Designing a helical minibinder against a Lactobacillus DUF4422 domain-containing protein

This site posed a problem of mixed chemistry. It combined helices bearing greasy side chains with loops rich in asparagine, tyrosine and basic residues, so a binder had to cover nonpolar surface while offering partners to the polar groups nearby. The starting minibinder had 94 residues and approached the site with two helices. Nothing was measured in a lab: all structures and outcomes were computed predictions.

Target: MNNIYISTFGKKTIKVKNEIPIEVGSANRNNFLYSVRDDTGINISNENKYYGELTGLYWVWKNQAIQNDELIGFGHYNKTLNVSFKKAYELLVNEKKYNFLIAEKTYITPHAQKDELNAITAILKKYYPRYYESWTKIYNVDGSSNQCNNAQLFITTGKYFNLYCNFLFDVLKRMRIIIGDKKGSPYDVRYCAFMGERLLTVFIVANNLSYKEYSIKYANLINIGRKVAKILHVNKKSRLYKNLKLKFGVKSSYKK

Starting binder: SRRSKRSRKRLRKILRKLRKLLRELERAVRQKEANYERAERKYERSKSKGNGSNDDDDEDAWYEVMFAEDDLRDALGQLRMLEAVIQLVAALAS

In silico complex, binder last:
């Protein structure tokens, strides 16, 4: 197996070796480029407006029987980890030097929806107290942090993949029960995706897992971070560039 | 000092390049705002005309809004980062 699943909403994916594109939210869409769809087998495809791309991750977890020693990755059609498949396999499977390959940290702005923060905090405190301890070390009370790994982008082995998915989807199911359906824009209602993005770092820290951070490769024609680095004569691995990302982040509120 | 003057001249050259990039990004943001507004209007129209077969059109239009909103928010985040870098470089070059 040793595959990297790439979520898409009918968009062409960034090519990655051993990639398997997966169409997400397939129960609610009619446009598909790829044959693997998250509305087959055991799935939550109809929950896509709340879970976002995590409905694809759920499908992989429930339908692909990922073995403990297999390499498994998850990426998005427009952003992937900037690491080759060969290097990832070397580090995770052959050398077993790291448990996870993940994105660099970024600043996460305060989360405006207090009911969502209260729900995830209460769930972790009640059912996952060790993870709750890590949550409080990583996130401020308002949900902000400069210690969060960017996005739901990772490469790992099946052992940690299965443990992570079991934790992640149990928490998010409990959140769905407490919060229920939401009204608003597609961004406003996608709370499972955004809270789930915060849970990857919590899982890694709480279990004392080893990891290596990589920059994100974006499909966008204009990548401002790369252009800024070129103008400043620094690379994306430099402390200067990383500190700028941590200080100013890419996830921020805006006024329409 | 000579080193200080040379350093400030380099920073001013960098600043001009960053400001050119800022104007390009600002134009892209305006285009994404217009696209988002068009997607919202299309979605609202599909809801207003909701017949049985139009449920599929509503769902597809929902995802068009999703892409437009996410694309705009990403561009705005990059704009804020670039503005902050420009402020820092401008202060150092003064």
């Amino acid at each position: 197996m040793n595959n990297i699943y790439i979520s898409t909403f009918g968009k062409k994916t960034i090519k990655v070796k051993n990639e398997i594109p997966i169409e997400v939210g397939s129960a609610n869409r009619n446009n598909f480029l790829y044959s693997v769809r998250d509305d087959t087998g055991i799935n939550i495809s109809n929950e896509n407006k709340y879970y976002g791309e995590l409905t694809g991750l759920y499908w992989v977890w429930k339908n692909q029987a990922i073995q403990n020693d297999e390499l498994i990755g998850f990426g998005h059609y427009n952003k992937t980890l900037n690491v080759s498949f060969k290097k990832a396999y070397e580090l995770l499977v052959n050398e077993k030097k790291y448990n996870f390959l993940i994105a660099e940290k970024t600043y996460i702005t305060p989360h405006a929806q207090k009911d969502e923060l209260n729900a995830i905090t209460a769930i972790l405190k009640k059912y996952y107290p060790r993870y709750y301890e890590s949550w409080t070390k990583i996130y401020n009370v308002d949900g902000s942090s400069n210690q969060c790994n960017n996005a739901q982008l990772f490469i790992t082995t099946g052992k940690y993949f299965n443990l992570y998915c079991n934790f992640l989807f149990d928490v998010l199911k409990r959140m769905r029960i407490i919060i229920g359906d939401k009204k608003g824009s597609p961004y406003d209602v996608r709370y499972c995706a955004f809270m789930g993005e915060r849970l990857l770092t919590v899982f890694i820290v709480a279990n004392n897992l080893s990891y290596k951070e990589y920059s994100i490769k974006y499909a966008n024609l204009i990548n401002i971070g790369r252009k800024v680095a070129k103008i400043l004569h620094v690379n994306k691995k430099s402390r200067l560039y990383k500190n700028l990302k941590l200080k100013f982040g890419v996830k921020s509120s805006y006024k329409k | 000092s000579r080193r200080s003057k040379r350093s400030r001249k380099r920073l001013r050259k960098i600043l001009r390049k960053l400001r050119k990039l800022l104007r390009e990004l600002e134009r892209a943001v305006r285009q994404k705002e217009a696209n988002y507004e068009r997607a919202e209007r299309k979605y609202e129209r599909s809801k207003s005309k909701g017949n049985g077969s139009n449920d599929d059109d509503d769902e597809d239009a929902w995802y068009e809004v999703m892409f437009a909103e996410d694309d705009l928010r990403d561009a705005l985040g990059q704009l804020r980062m670039l503005e902050a870098v420009i402020q820092l470089v401008a202060a150092l070059a003064s």

Each trial edited the running best and was compared with it.

Trial 1. With Leu25 to Arg, Val65 to Ile and Gln78 to Asn, the design was expected to be a much weaker binder. Leu25, on the binder's first helix, had rested against the target's Ile224. Arginine kept that contact but brought positive charge near the target's Lys227, a plausible source of repulsion. On the second helix, Asn78 traded a hydrogen bond to the target's Ile224 backbone for one to Asn220, while Ile65 stayed on the target's Pro186. The pose also shifted.

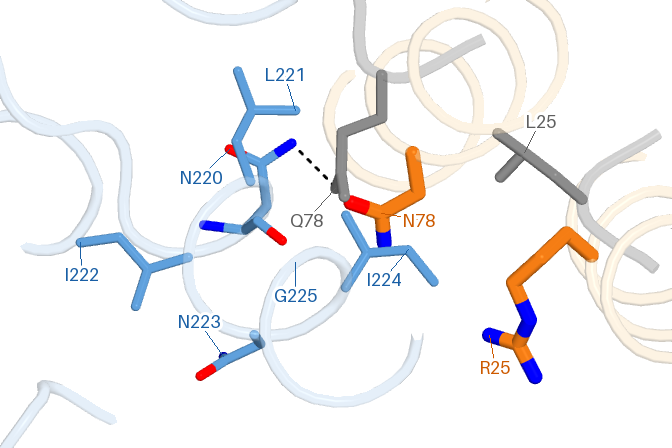
Gln78 to Asn and Leu25 to Arg near the target's Asn220 and Ile224, with old side chains gray, new ones orange and target residues blue. Each close-up shows one of several predicted models, with close polar atoms joined by dashes; a bond that most other predictions lack is treated as absent in the text.

Trial 2. Leu18 to Thr, Tyr36 to Phe and Phe67 to Trp gave what was expected to be a weaker binder. The smaller, more polar Thr18 kept the target's Ile231 but lost Val228, and Phe36 let go of the target's Lys256. Trp67 added a hydrogen bond to the target's Tyr77, which apparently did not compensate.

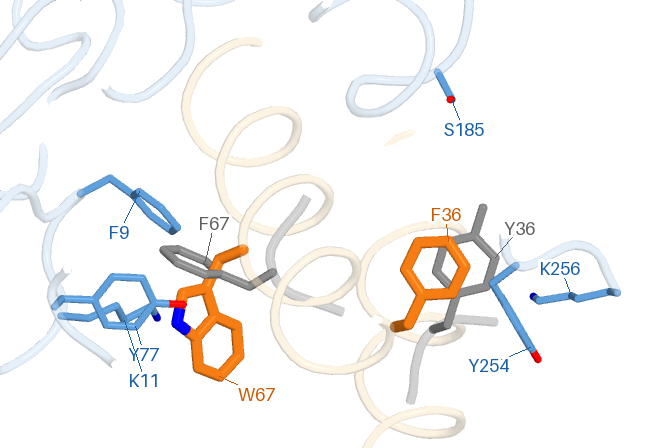
Phe67 to Trp and Tyr36 to Phe, with the target's Phe9, Lys11, Tyr77 and Lys256.

Trial 3. Glu40 to Lys and Gln78 to Lys left predicted binding about the same. Binder position 40 made no lasting contact with either charge. Lys78 still lay against the target's Ile224 and hydrogen-bonded to the backbone of Ile222 instead, so one polar link replaced another.

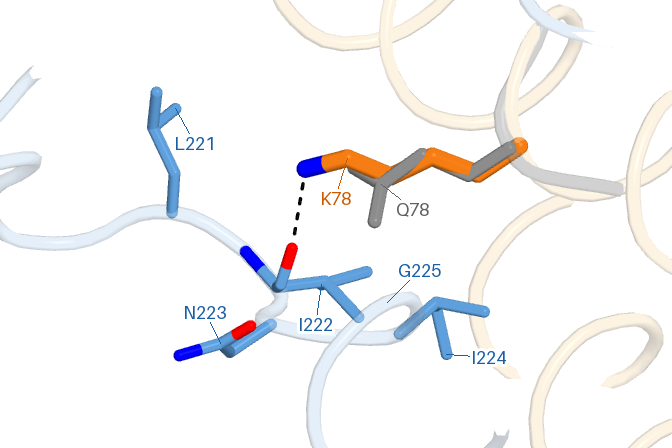
Gln78 to Lys beside the target's Ile222 and Ile224.

Trial 4. After Leu72 to Lys and Arg80 to Thr, a weaker binder was expected. Leu72 had leaned on the target's Tyr254, and Arg80 had only grazed the same loop. Neither replacement held a contact. Losing leucine's nonpolar cover for the aromatic ring was the likelier cost, though the edits were not separated.

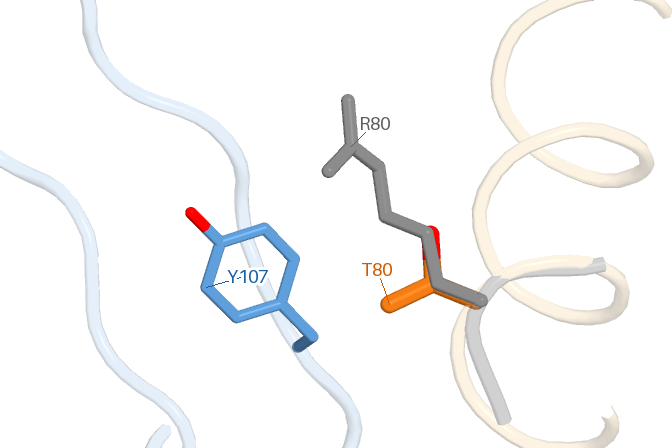
Arg80 to Thr with the target's Tyr107, the old binder overlaid on the new pose.

Trial 5. Glu24 to Pro, Phe67 to Leu and Leu76 to Ile made little difference to predicted binding. Leu67 kept the target's Phe9 and Lys11 and reached Tyr77, suggesting that this position needed no ring. Ile76 preserved the contact with the target's Tyr254. Proline usually strains a helix, but no net cost appeared at binder position 24, which had hardly met the target.

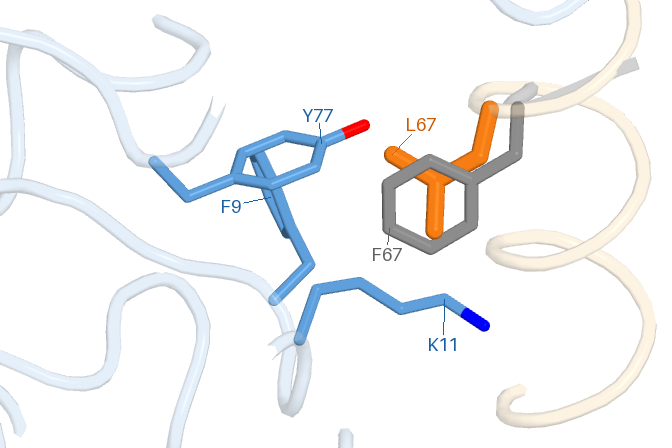
Leu replacing Phe67 among the target's Phe9, Lys11 and Tyr77.

Trial 6. The design carrying Asp56 to Lys, Phe67 to Met and Gln78 to Asn was expected to be a stronger binder, and became the running best. Lys56 extended a contact with the target's Asn30 to Asn28 and Arg29. Flexible Met67 touched the target's Phe9, Lys11 and Tyr77. Asn78 sat against the target's Leu221 and Ile224 and hydrogen-bonded to the Ile222 backbone, while the binder's Glu24, Leu25 and Lys32 gained contacts nearby. No single edit could be credited, but Asn78 had clearly not been enough in itself to cause the setback in trial 1.

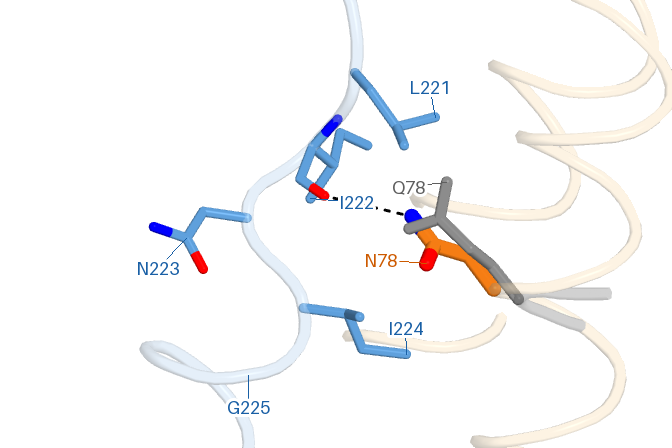
Gln78 to Asn alongside the target's Leu221, Ile222 and Ile224.

Trial 7. Leu25 to Met, Asp70 to Glu and Asn78 to Glu were expected to make a weaker binder. Glu78 lost the hydrogen bond to the target's Ile222 backbone, perhaps because a carboxylate cannot donate one as an amide can. The longer Glu70 paired with the target's Lys79 in place of Arg190, and Met25 exchanged the target's Ile222 for Leu221.

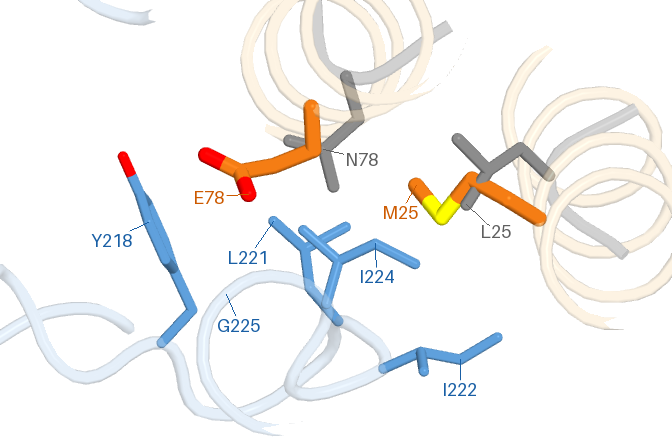
Asn78 to Glu and Leu25 to Met near the target's Leu221, Ile222 and Ile224.

Trial 8. With Ile14 to Leu, Met67 to Leu and Asp74 to Trp, predicted binding stayed roughly level. Trp74 gave up a salt bridge to the target's Lys79 but spread over Tyr218, Leu221, Ile222 and Val250, and hydrogen-bonded to the Ile222 backbone. Leu14 settled on the target's Ile231, whereas Leu67 kept only Phe9. Gains and losses may have cancelled.

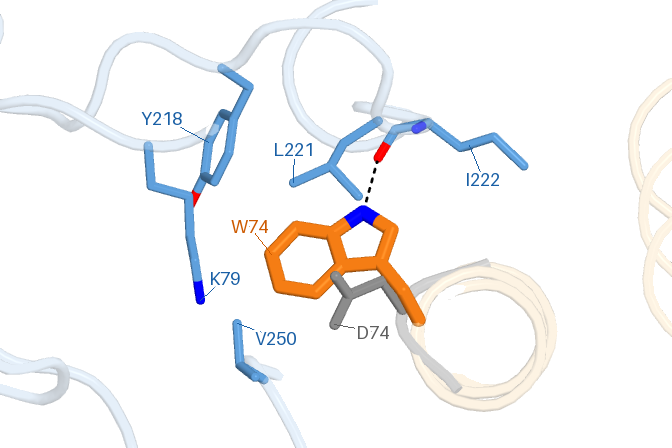
Asp74 to Trp among the target's Lys79, Tyr218, Leu221, Ile222 and Val250.

Trial 9. Leu25 to Val, Met66 to Leu and Asp74 to Glu produced what was expected to be a far weaker binder. The shorter Val25 lost the target's Ile222 and merely brushed Ile224. Met66 had spanned the target's Phe9, Pro186 and Arg190, but branched leucine reached only Pro186 and Tyr187. Glu74 lost the salt bridge to the target's Lys79 despite keeping the charge. Side-chain length and shape seemed to matter even in these conservative edits.

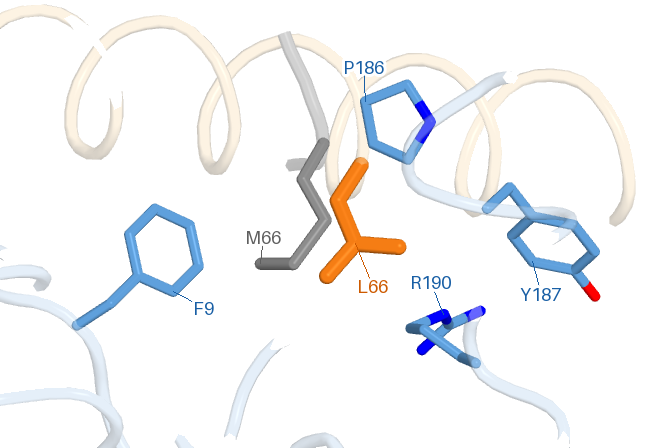
Met66 to Leu beside the target's Phe9, Pro186, Tyr187 and Arg190.

Trial 10. A much weaker binder was expected from Leu25 to Gln, Glu69 to Lys and Arg73 to Pro. The binder's Glu69 and Arg73 had both rested on the target's Tyr187. Lys69 scarcely reached it, and Pro73 made no stable contact and may have distorted the second helix. Polar Gln25 lost the target's Ile222, and the pose moved.

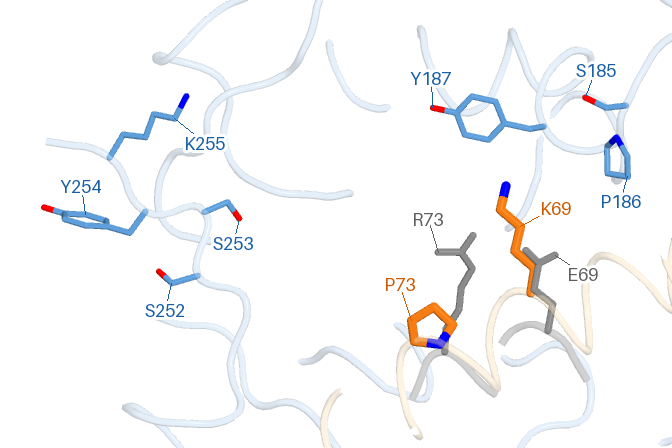
Arg73 to Pro and Glu69 to Lys near the target's Tyr187 and Tyr254.

Trial 11. Lys17 to Glu, Tyr63 to Val and Arg73 to Gly were also expected to give a far weaker binder. Tyr63 had laid its ring against the target's Phe9 and Arg29 and hydrogen-bonded to Asn48, whereas valine kept only Phe9. Gly73 had no side chain to cover the target's Tyr187. Glu17 stayed on the target's Ile231, making the two truncations the likelier causes.

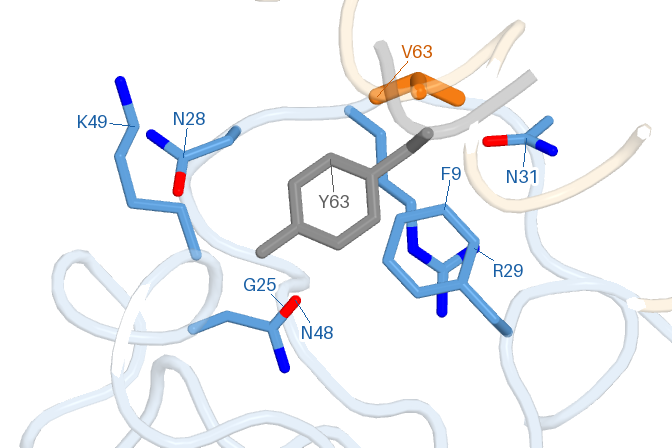
Tyr63 to Val among the target's Phe9, Arg29 and Asn48.

Trial 12. Val65 to Tyr, Glu69 to Ser and Arg80 to Asp left the expected strength essentially unchanged. Tyr65 added the target's Ser185 to its Pro186 contact. Ser69 left the target's Tyr187 but hydrogen-bonded to the Lys256 backbone, and Asp80 met the target's Lys251 and hydrogen-bonded to Tyr254. Neither Glu69 nor Arg80 of the binder therefore looked indispensable.

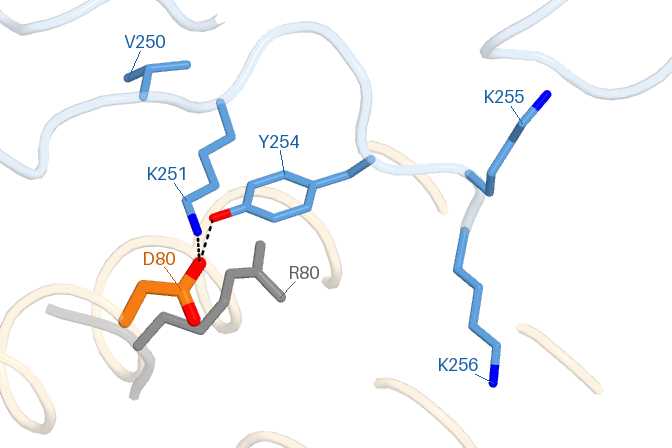
Arg80 to Asp beside the target's Lys251 and Tyr254.

Trial 13. With Arg73 to Asn and Glu83 to Ala, the design was expected to be a much weaker binder. Position 83 had no steady contact before or after, which pointed toward position 73. Arginine's long chain and flat, charged tip suit an aromatic partner such as the target's Tyr187. Short Asn73 lost that contact and the pose shifted, consistent with the proline and glycine variants.

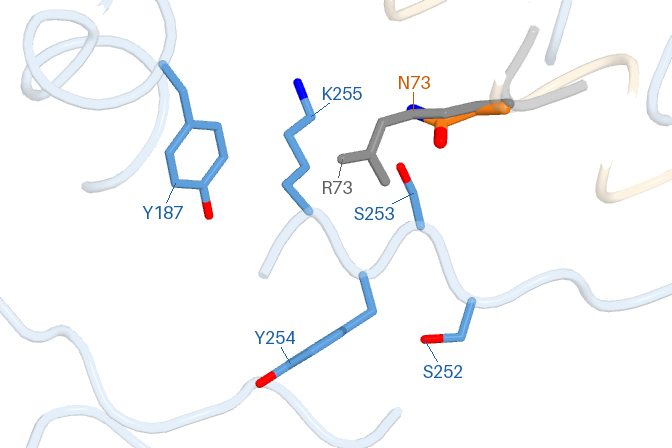
Arg73 to Asn near the target's Tyr187 and its Ser252 to Lys255 loop.

Trial 14. Val65 to Ala and Leu82 to Ile had no clear effect on predicted binding. Ala65 lost the target's Pro186, apparently a minor contact for this position. Ile82 offered similar nonpolar bulk to leucine and stayed against the target's Ile224.

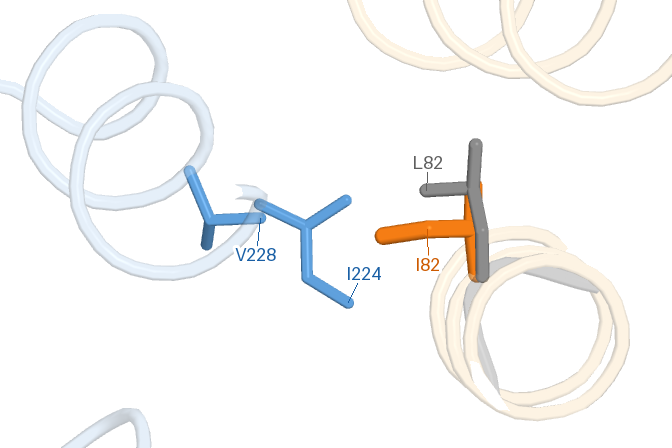
Leu82 to Ile next to the target's Ile224 and Val228.

Trial 15. Tyr63 to Asn, Met67 to Trp and Asn78 to Leu yielded what was expected to be a far weaker binder. Like valine, Asn63 kept the target's Phe9 but lost Arg29 and Asn48, so polarity alone did not seem to replace tyrosine's reach. Trp67 lost the target's Lys11. Leu78 kept its nonpolar contacts but could not hydrogen-bond to the target's Ile222 backbone.

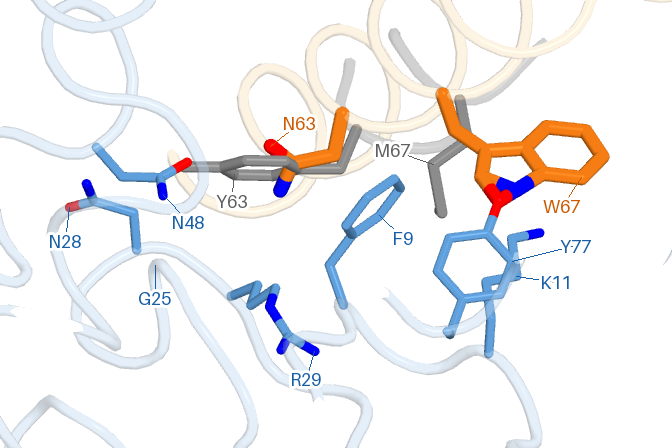
Met67 to Trp and Tyr63 to Asn near the target's Phe9, Lys11, Asn48 and Tyr77.

Trial 16. Met81 to Phe and Ala84 to Gly were expected to make a stronger binder, and both were carried forward. Met81 had touched only the target's Phe248, while the phenyl ring also reached Ile224, Val228, Lys245 and Gly249. Gly84 largely withdrew from the target's Phe248, possibly making room. The binder's Val85 and Leu88 gained nonpolar contacts, and its Arg73 hydrogen-bonded to the target's Tyr254 backbone.

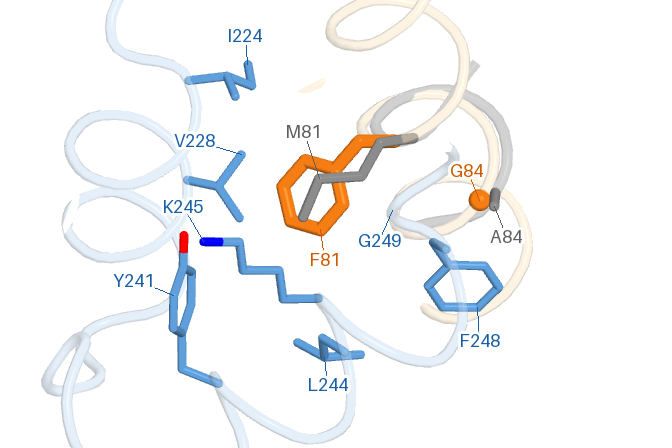
Met81 to Phe and Ala84 to Gly among the target's Ile224, Val228, Lys245 and Phe248.

Trial 17. After Glu59 to Asn, Phe81 to Leu and Gly84 to Ser, binding was expected to be about as strong as before. Asn59 exchanged a salt bridge with the target's Lys49 for a hydrogen bond to the Asn28 backbone. Leu81 kept only the target's Phe248, which Ser84 also touched. The contacts did not explain why this smaller footprint cost so little, and the result cautioned against crediting Phe81 alone.

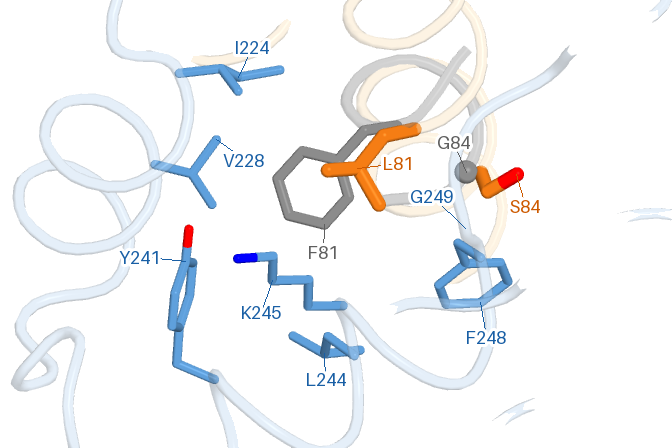
Phe81 to Leu and Gly84 to Ser near the target's Val228 and Phe248.

The best design overall came from trial 16. It carried Asp56 to Lys, Phe67 to Met, Gln78 to Asn, Met81 to Phe and Ala84 to Gly, had a confidently modelled interface, and was expected to be a stronger binder than the start.

Final binder: SRRSKRSRKRLRKILRKLRKLLRELERAVRQKEANYERAERKYERSKSKGNGSNDKDDEDAWYEVMMAEDDLRDALGNLRFLEGVIQLVAALAS

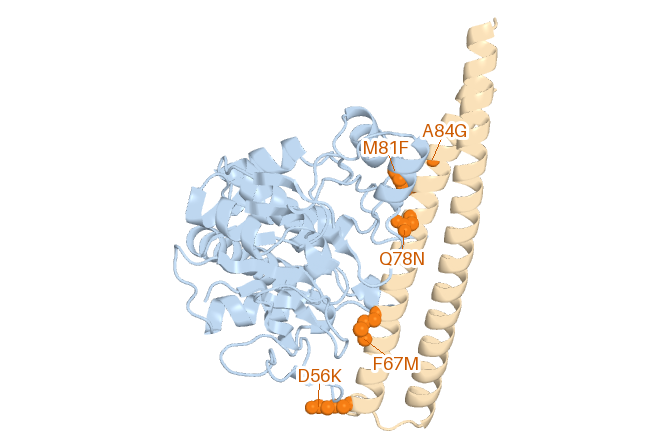
The final complex, with the target pale blue, the binder pale orange and side chains that differ from the start as orange spheres.

Although every trial combined edits, the predictions favored a consistent pattern. At the target's loops, they favored binder Tyr63 reaching Asn48 and Arg73 lying on Tyr187, since every design that shortened either fared much worse. Along the target's Ile222 to Phe248 region, they favored leucine at binder position 25, a hydrogen-bond donor such as asparagine at 78, and a sizeable nonpolar residue at 81 with a small one at 84. With less evidence, they favored keeping the binder's Met66 against the target's Phe9, Leu72 nonpolar, and Asp70 and Asp74 paired with the target's Arg190 and Lys79.

Binder position 67 accepted methionine, leucine or phenylalanine, and position 65 tolerated both small and large side chains. The predictions counselled against tryptophan at 67, lengthening either aspartate to glutamate, and placing positive charge at 25 beside the target's Lys227.